# Designing a minibinder for a DUF5640 domain-containing protein

The target is a DUF5640 domain-containing protein from Alphaproteobacteria.

Target sequence: MRSWLAVSGAVLTLFALSGGGAMAEPVSSIGEVAGSWQSKSGVLTLEIRQDGTFSVTYPSATRNGVAKLIDGALVLPFSNNQGELKLGWNSGALEGSYIIDIVTGPLRIERVANKD

Starting binder sequence: SAEELEAEAERLFKEQVRIYAQYRAFLNQPPPADPESPEGRAAMAREKLLLSKLAKVKLQMDASQVRREIAKLRAKAQ

Modelled complex:
């Protein structure tokens, strides 16, 4: 039935060198990252709640899950297993990468300021 | 420059977002009942086009990230 999906594995491996900038500072607790976050353009938004649940809004879908701390990294695996965000502190922002379905890339998000 | 590299990264991110939204809209349509029909072949061609656009943007994003990493190494060498 689902012949559309025959070519879904065309994701190219990143040449990304993990030496990206200053060493990320560890995320110490979910509470310190709770709140509202967005990319510079605002097209990706993230809500992290005090209970550790999160919601990521990307224009084509919202993804949900429960945040984890793994070796000081904030890992946000989607409950539908269609990706994750992996982030750490960098100059007051959360920086790292996203995997959303078949798309991946680097990500930098900042806490929503002056609105709260 | 660092400013130009940041602007490039943001542009590529937004472009990927735009193309991915088109791909999701395509997937939300019912698939043709017969993949060998003209409609079925057109749908396969559309999917291949969108996936090709996503692959192209990803290559541009990877190249842009490499340039950003090189710039960081050069700054540290000073």
């Amino acid at each position: 039935m689902r012949s559309w999906l025959a070519v879904s594995g065309a994701v190219l491996t990143l040449f990304a060198l993990s030496g990206g900038g200053a060493m990320a500072e560890p995320v110490s607790s979910i509470g310190e990252v709770a709140g509202s976050w967005q990319s510079k353009s605002g097209v990706l938004t993230l809500e992290i709640r005090q209970d550790g649940t999160f919601s990521v809004t990307y224009p084509s879908a919202t993804r949900n899950g429960v945040a984890k701390l793994i070796d000081g990294a904030l890992v946000l695996p989607f409950s539908n297993n269609q990706g994750e965000l992996k982030l750490g502190w960098n100059s007051g922002a959360l920086e790292g990468s996203y995997i959303i379905d078949i798309v991946t890339g680097p990500l930098r998000i900042e806490r929503v300021a002056n609105k709260d | 420059s660092a400013e130009e590299l940041e602007a490039e990264a943001e542009r590529l991110f937004k472009e990927q977002v735009r193309i991915y939204a088109q791909y999701r809209a395509f997937l939300n349509q019912p698939p043709p009942a017969d993949p060998e029909s003209p409609e079925g072949r057109a749908a396969m061609a559309r999917e291949k086009l969108l996936l090709s656009k996503l692959a192209k943007v990803k290559l541009q994003m990877d190249a842009s990230q490499v340039r950003r990493e090189i710039a960081k190494l050069r700054a540290k060498a000073q």

Every structure and binding outcome here is a computational prediction, not a measurement.

## Round 1: P31E

Q: The binder's loop residue P31 rests against target W4. Does P31E make the binder stick better?

A: No, predicted binding worsens, and the complex cannot be modelled reliably. Losing proline's rigid ring may loosen the loop. The starting design remains the baseline.

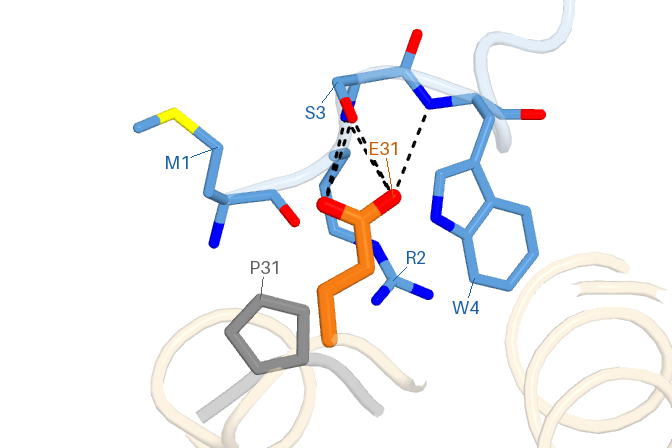
P31E near target S3 and W4, with the old side chain gray, the new one orange and target residues blue. Each close-up shows one of several predicted models, with close polar atoms joined by dashes; only those that persist from model to model count as bonds in the text.

## Round 2: Q16M, R24L, F26S

Q: In the binder's first helix, Q16 hydrogen-bonds to target Y98 and the T104 backbone, R24 forms a salt bridge with target D101, and F26 has no lasting contact. Claim: Q16M with R24L and F26S beats the baseline. Agree or disagree?

A: Disagree; predicted binding is far worse, with no dependable placement. Lost polar bonds could be responsible, but the mutations cannot be judged separately.

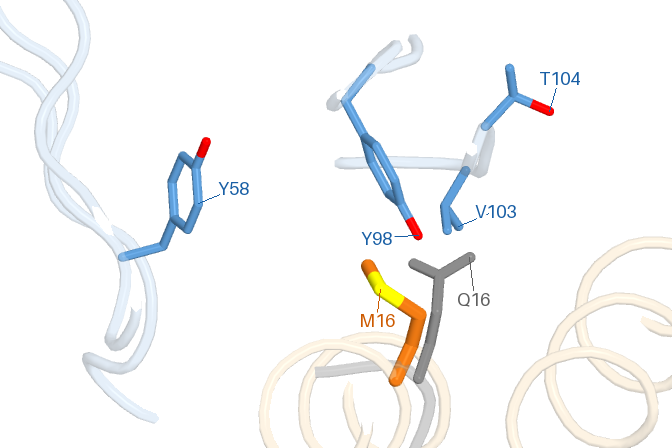
Q16M beside target Y98, V103 and T104.

## Round 3: F13R

Q: First-helix F13 nestles against target V43, Y58 and Y98. After F13R, how well does the binder bind?

A: Probably much less well, and its position becomes uncertain. A charged arginine likely suits this hydrophobic patch poorly.

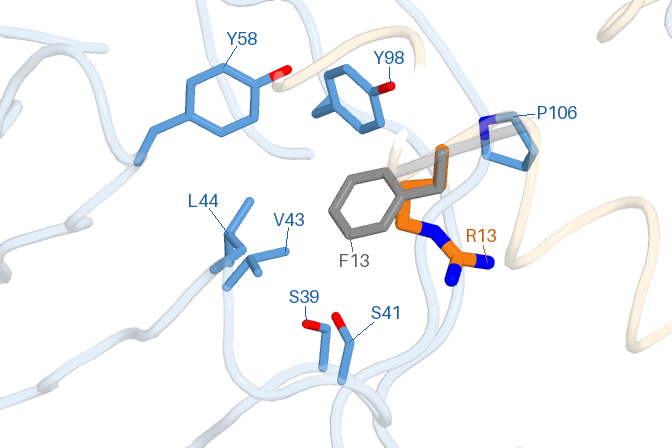
F13R overlaid on the earlier pose, near target V43, Y58 and Y98.

## Round 4: Y20F, E47Q, E69Q

Q: First-helix Y20 lies against target Y58, S60 and V103 and hydrogen-bonds to D101. In the binder's second helix, E47 has no regular partner and E69 touches target L17. Do Y20F, E47Q and E69Q together help?

A: No, predicted binding falls sharply, and no clear arrangement emerges. Phenylalanine lacks tyrosine's hydroxyl, though removing the negative charges could also matter.

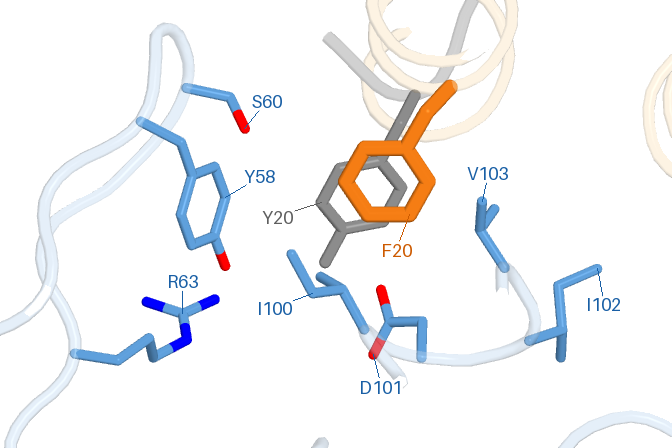
Y20F near target Y58, S60 and D101.

## Round 5: R24Y, K58N, E69R

Q: Binder R24 pairs with target D101, while second-helix K58 and E69 touch target T104 and L17, respectively. Claim: R24Y with K58N and E69R binds better. Agree or disagree?

A: Disagree; it is predicted to bind far worse, without a reliable fit. Tyrosine cannot keep the salt bridge and asparagine has less reach than lysine, but the cause is unresolved.

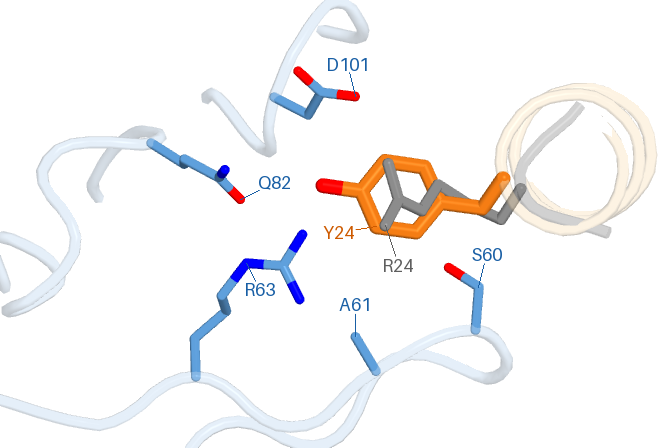
R24Y overlaid on the earlier pose, near target S60 and D101.

## Round 6: Y20M, R24Y, L54F

Q: Binder Y20 and R24 both engage target D101, and second-helix L54 meets target V103. How does the binder fare with Y20M, R24Y and L54F?

A: Probably far worse, with its placement unclear. Giving up the polar bonds to D101 may hurt, as may extra bulk beside V103.

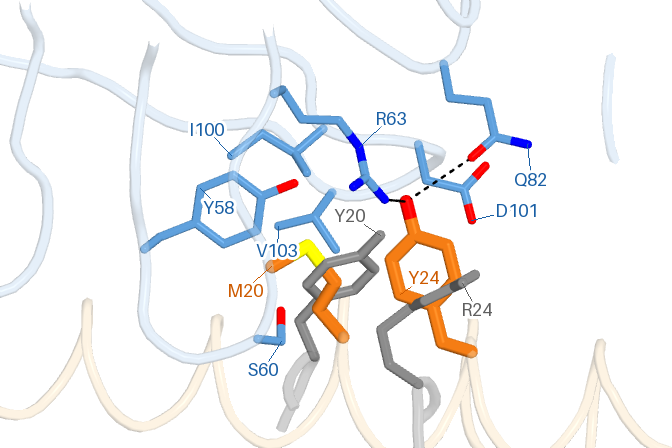
Y20M and R24Y around target S60, D101 and V103.

## Round 7: Y20F

Q: Binder Y20 hydrogen-bonds to target D101. Does Y20F alone improve binding?

A: No, predicted binding is far worse, and the complex is again uncertain. The ring remains, so the hydroxyl and its bond to D101 appear crucial. This mutation could by itself explain round 4.

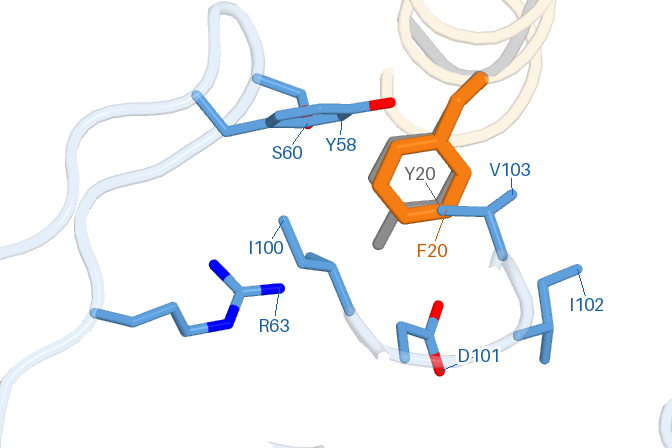
Y20F overlaid on the earlier pose, near target D101 and V103.

## Round 8: P31E, E47N, L59K

Q: Binder P31 touches target W4, while second-helix E47 and L59 have no lasting target contacts. Claim: P31E with E47N and L59K beats the baseline. Agree or disagree?

A: Agree, it is predicted to bind better and becomes the baseline. The binder shifts: E31 hydrogen-bonds to target W4 and touches L5, which N47 also reaches. Binder K59 stays unengaged, and K14 leaves target S41. Since P31E alone hurt, the gain seems to need one or both accompanying mutations.

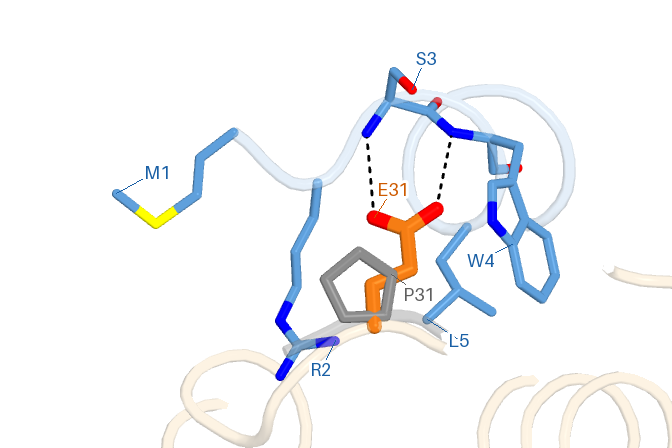
P31E near target W4 and L5, with the old binder overlaid on the new pose.

## Round 9: K58L

Q: Binder K58 now only grazes target A16 and T104. After K58L, how well does the binder bind?

A: Probably much less well, with no trustworthy placement. Such light contacts hardly explain this, although leucine does lack lysine's reach and hydrogen-bonding tip.

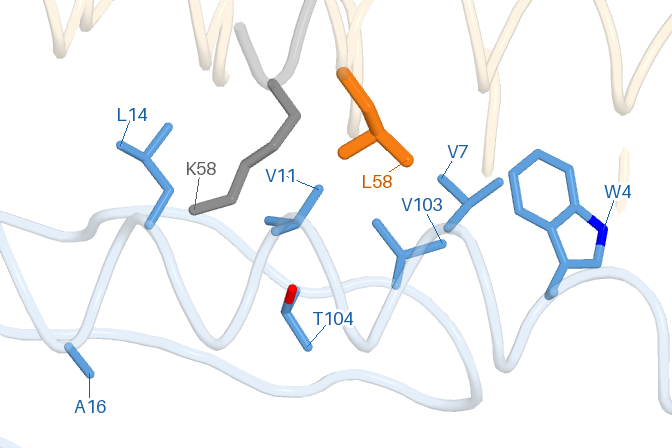
K58L near target A16 and T104.

## Round 10: Q29A

Q: The binder's loop residue Q29 has no consistent target partner. Does Q29A strengthen binding?

A: No, predicted binding stays roughly where it was, and the baseline stands. A29 is equally unengaged, suggesting this side chain matters little. Elsewhere, binder L54 gains target I102 and binder F13 loses target L44.

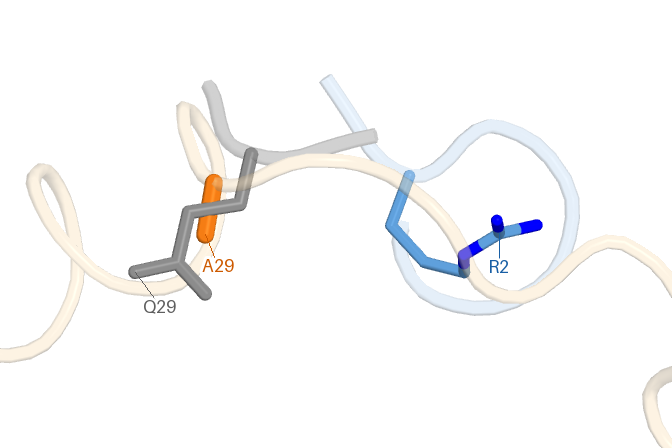
Q29A near target R2.

## Round 11: A43E, N47L, L54I

Q: Along the binder's second helix, A43 brushes target L5, N47 rests against it, and L54 meets target V103. Claim: A43E with N47L and L54I binds better. Agree or disagree?

A: Disagree; predicted binding drops steeply, leaving the fit uncertain. A charge beside L5 or altered shapes against L5 and V103 might be responsible.

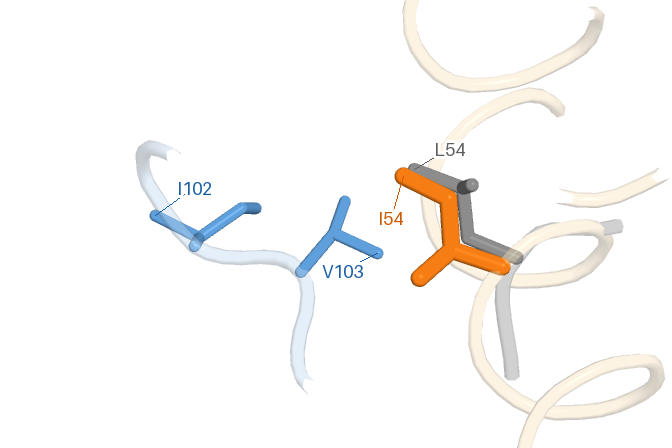
L54I beside target I102 and V103.

## Round 12: F26D

Q: First-helix F26 now leans on target L5. After F26D, how well does the binder bind?

A: Probably better, so this becomes the baseline. D26 has no lasting target contact, but binder F13 gains target S39 and L107, and binder Y20 gains target I100. Releasing L5 may let the helix settle better, an indirect effect.

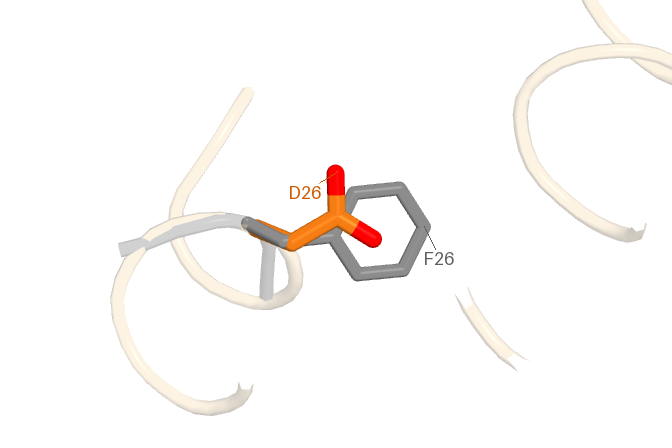
F26D with the old binder overlaid on the new pose and no target residue close enough to draw.

## Round 13: F13R

Q: Binder F13 now sits among target S39, V43, L44, Y98 and L107. Does F13R help in this setting?

A: No, predicted binding is far worse, with no credible placement. As in round 3, burying a charge in a largely hydrophobic site is the likely cost.

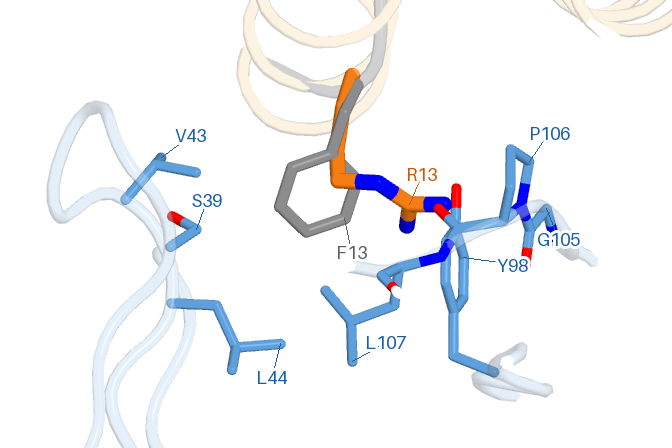
F13R overlaid on the earlier pose, among target V43, L44, Y98 and L107.

## Round 14: Y23R

Q: First-helix Y23 covers target I102. Claim: Y23R beats the baseline. Agree or disagree?

A: Disagree; it is predicted to bind far worse, and its position is unresolved. A flat ring probably shields isoleucine better than a flexible, charged chain does.

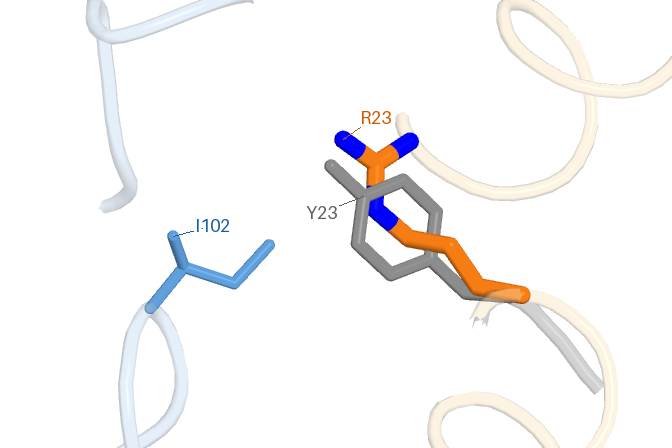
Y23R overlaid on the earlier pose, beside target I102.

## Round 15: Q16M

Q: Binder Q16 touches target V103 and hydrogen-bonds to Y98 and the T104 backbone. How does Q16M fare alone?

A: Probably far worse, without a dependable fit. Methionine is similar in size but lacks the amide, pointing to those hydrogen bonds. This alone could account for round 2.

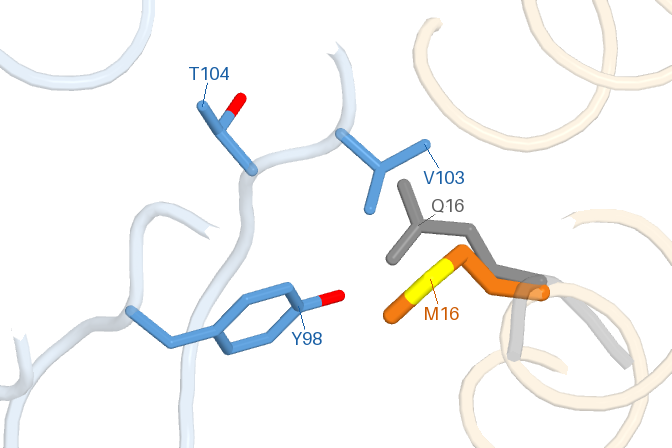
Q16M overlaid on the earlier pose, near target Y98, V103 and T104.

## Round 16: V17L

Q: First-helix V17 touches target V43 and P59. Does V17L make the binder stick better?

A: Yes, it improves predicted binding and becomes the baseline. L17 keeps the same partners. Leucine may fill the space more snugly, and it generally favors helices more than valine does.

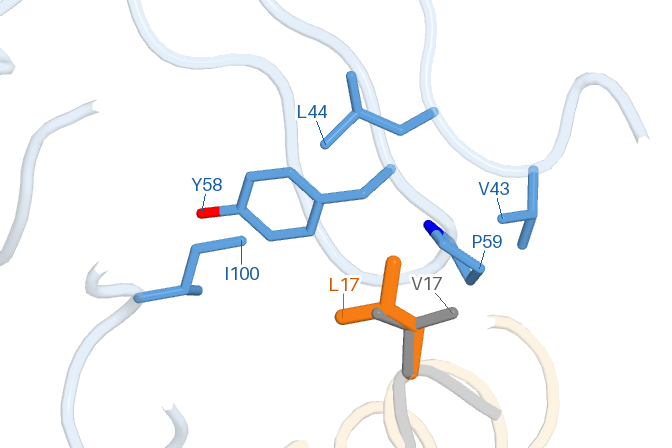
V17L beside target V43 and P59.

## Round 17: K14L

Q: First-helix K14 lies against target V43. Claim: K14L binds better than the baseline. Agree or disagree?

A: Disagree; predicted binding is worse. L14 still meets V43, binder L17 gains target Y58, and binder E31 gains target S3 and a bond to the W4 backbone. However, binder E10 loses target K40 and binder F13 loses target S39 and L107, which may outweigh those gains.

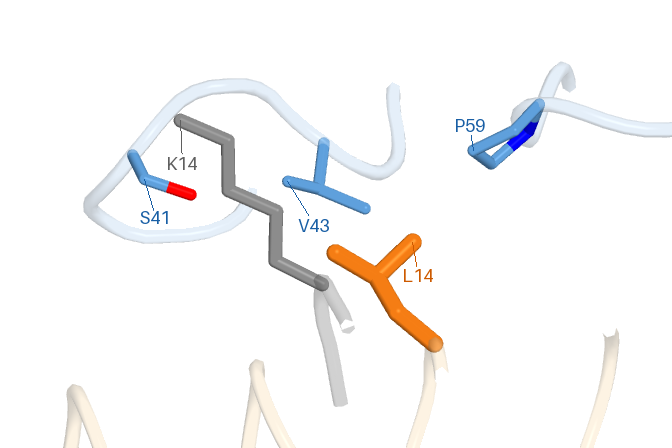
K14L near target S41, V43 and P59.

## Round 18: E10Y

Q: First-helix E10 hydrogen-bonds to target S39 and S41 and touches K40. After E10Y, how well does the binder bind?

A: Probably much less well. Y10 keeps only the K40 contact. A bulky ring apparently cannot replace a carboxylate that accepts hydrogen bonds from this serine-containing loop.

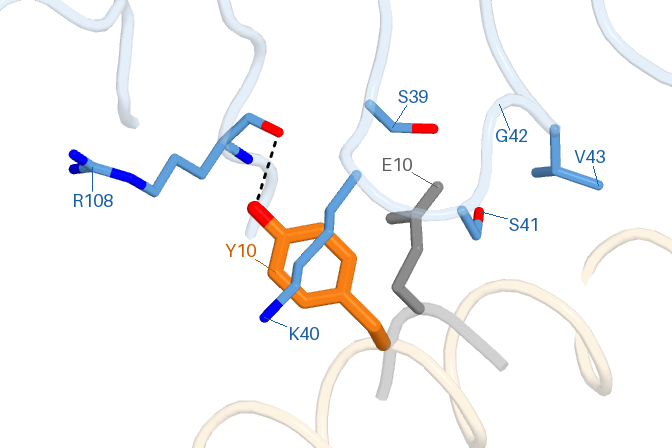
E10Y beside target S39, K40 and S41.

## The best design

The round 16 design carries V17L, F26D, P31E, E47N and L59K. It is predicted to bind far better than the start, with a confidently modelled interface.

Final binder sequence: SAEELEAEAERLFKEQLRIYAQYRADLNQPEPADPESPEGRAAMARNKLLLSKLAKVKKQMDASQVRREIAKLRAKAQ

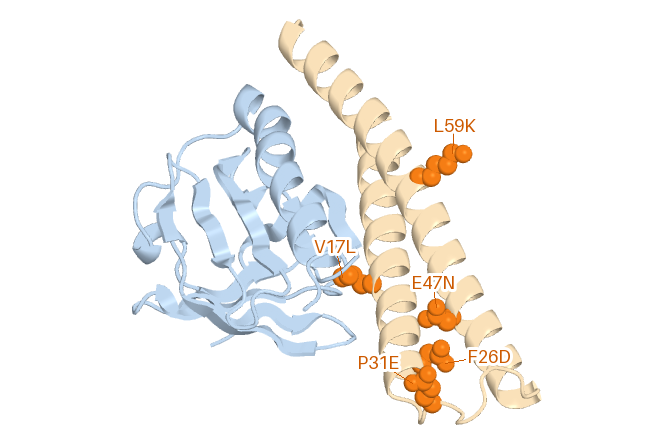
The final complex, with the target pale blue, the binder pale orange and side chains that differ from the start as orange spheres.

## What this target wants

The predictions favor a first helix that combines hydrophobic contact with specific hydrogen bonds. On the hydrophobic side, binder F13 fills the patch around target V43, L44, Y98 and L107, binder L17 meets target V43 and P59, and binder Y23 covers target I102. On the polar side, binder E10 bonds to the target's S39–S41 loop, Q16 to target Y98 and the T104 backbone, and Y20 to target D101.

The second helix adds support. In the final model, binder L54 meets target V103, K58 hydrogen-bonds to target T104, Q65 touches target P106, and K72 forms a salt bridge with target E95. Of these, only K58 is tested alone.

The predictions disfavor arginine at binder positions 13 and 23, leucine at 14 and 58, and any of the tested swaps that remove the hydrogen-bonding groups of E10, Q16 or Y20. They prefer aspartate to phenylalanine at 26, and favor P31E only in combination with E47N and L59K.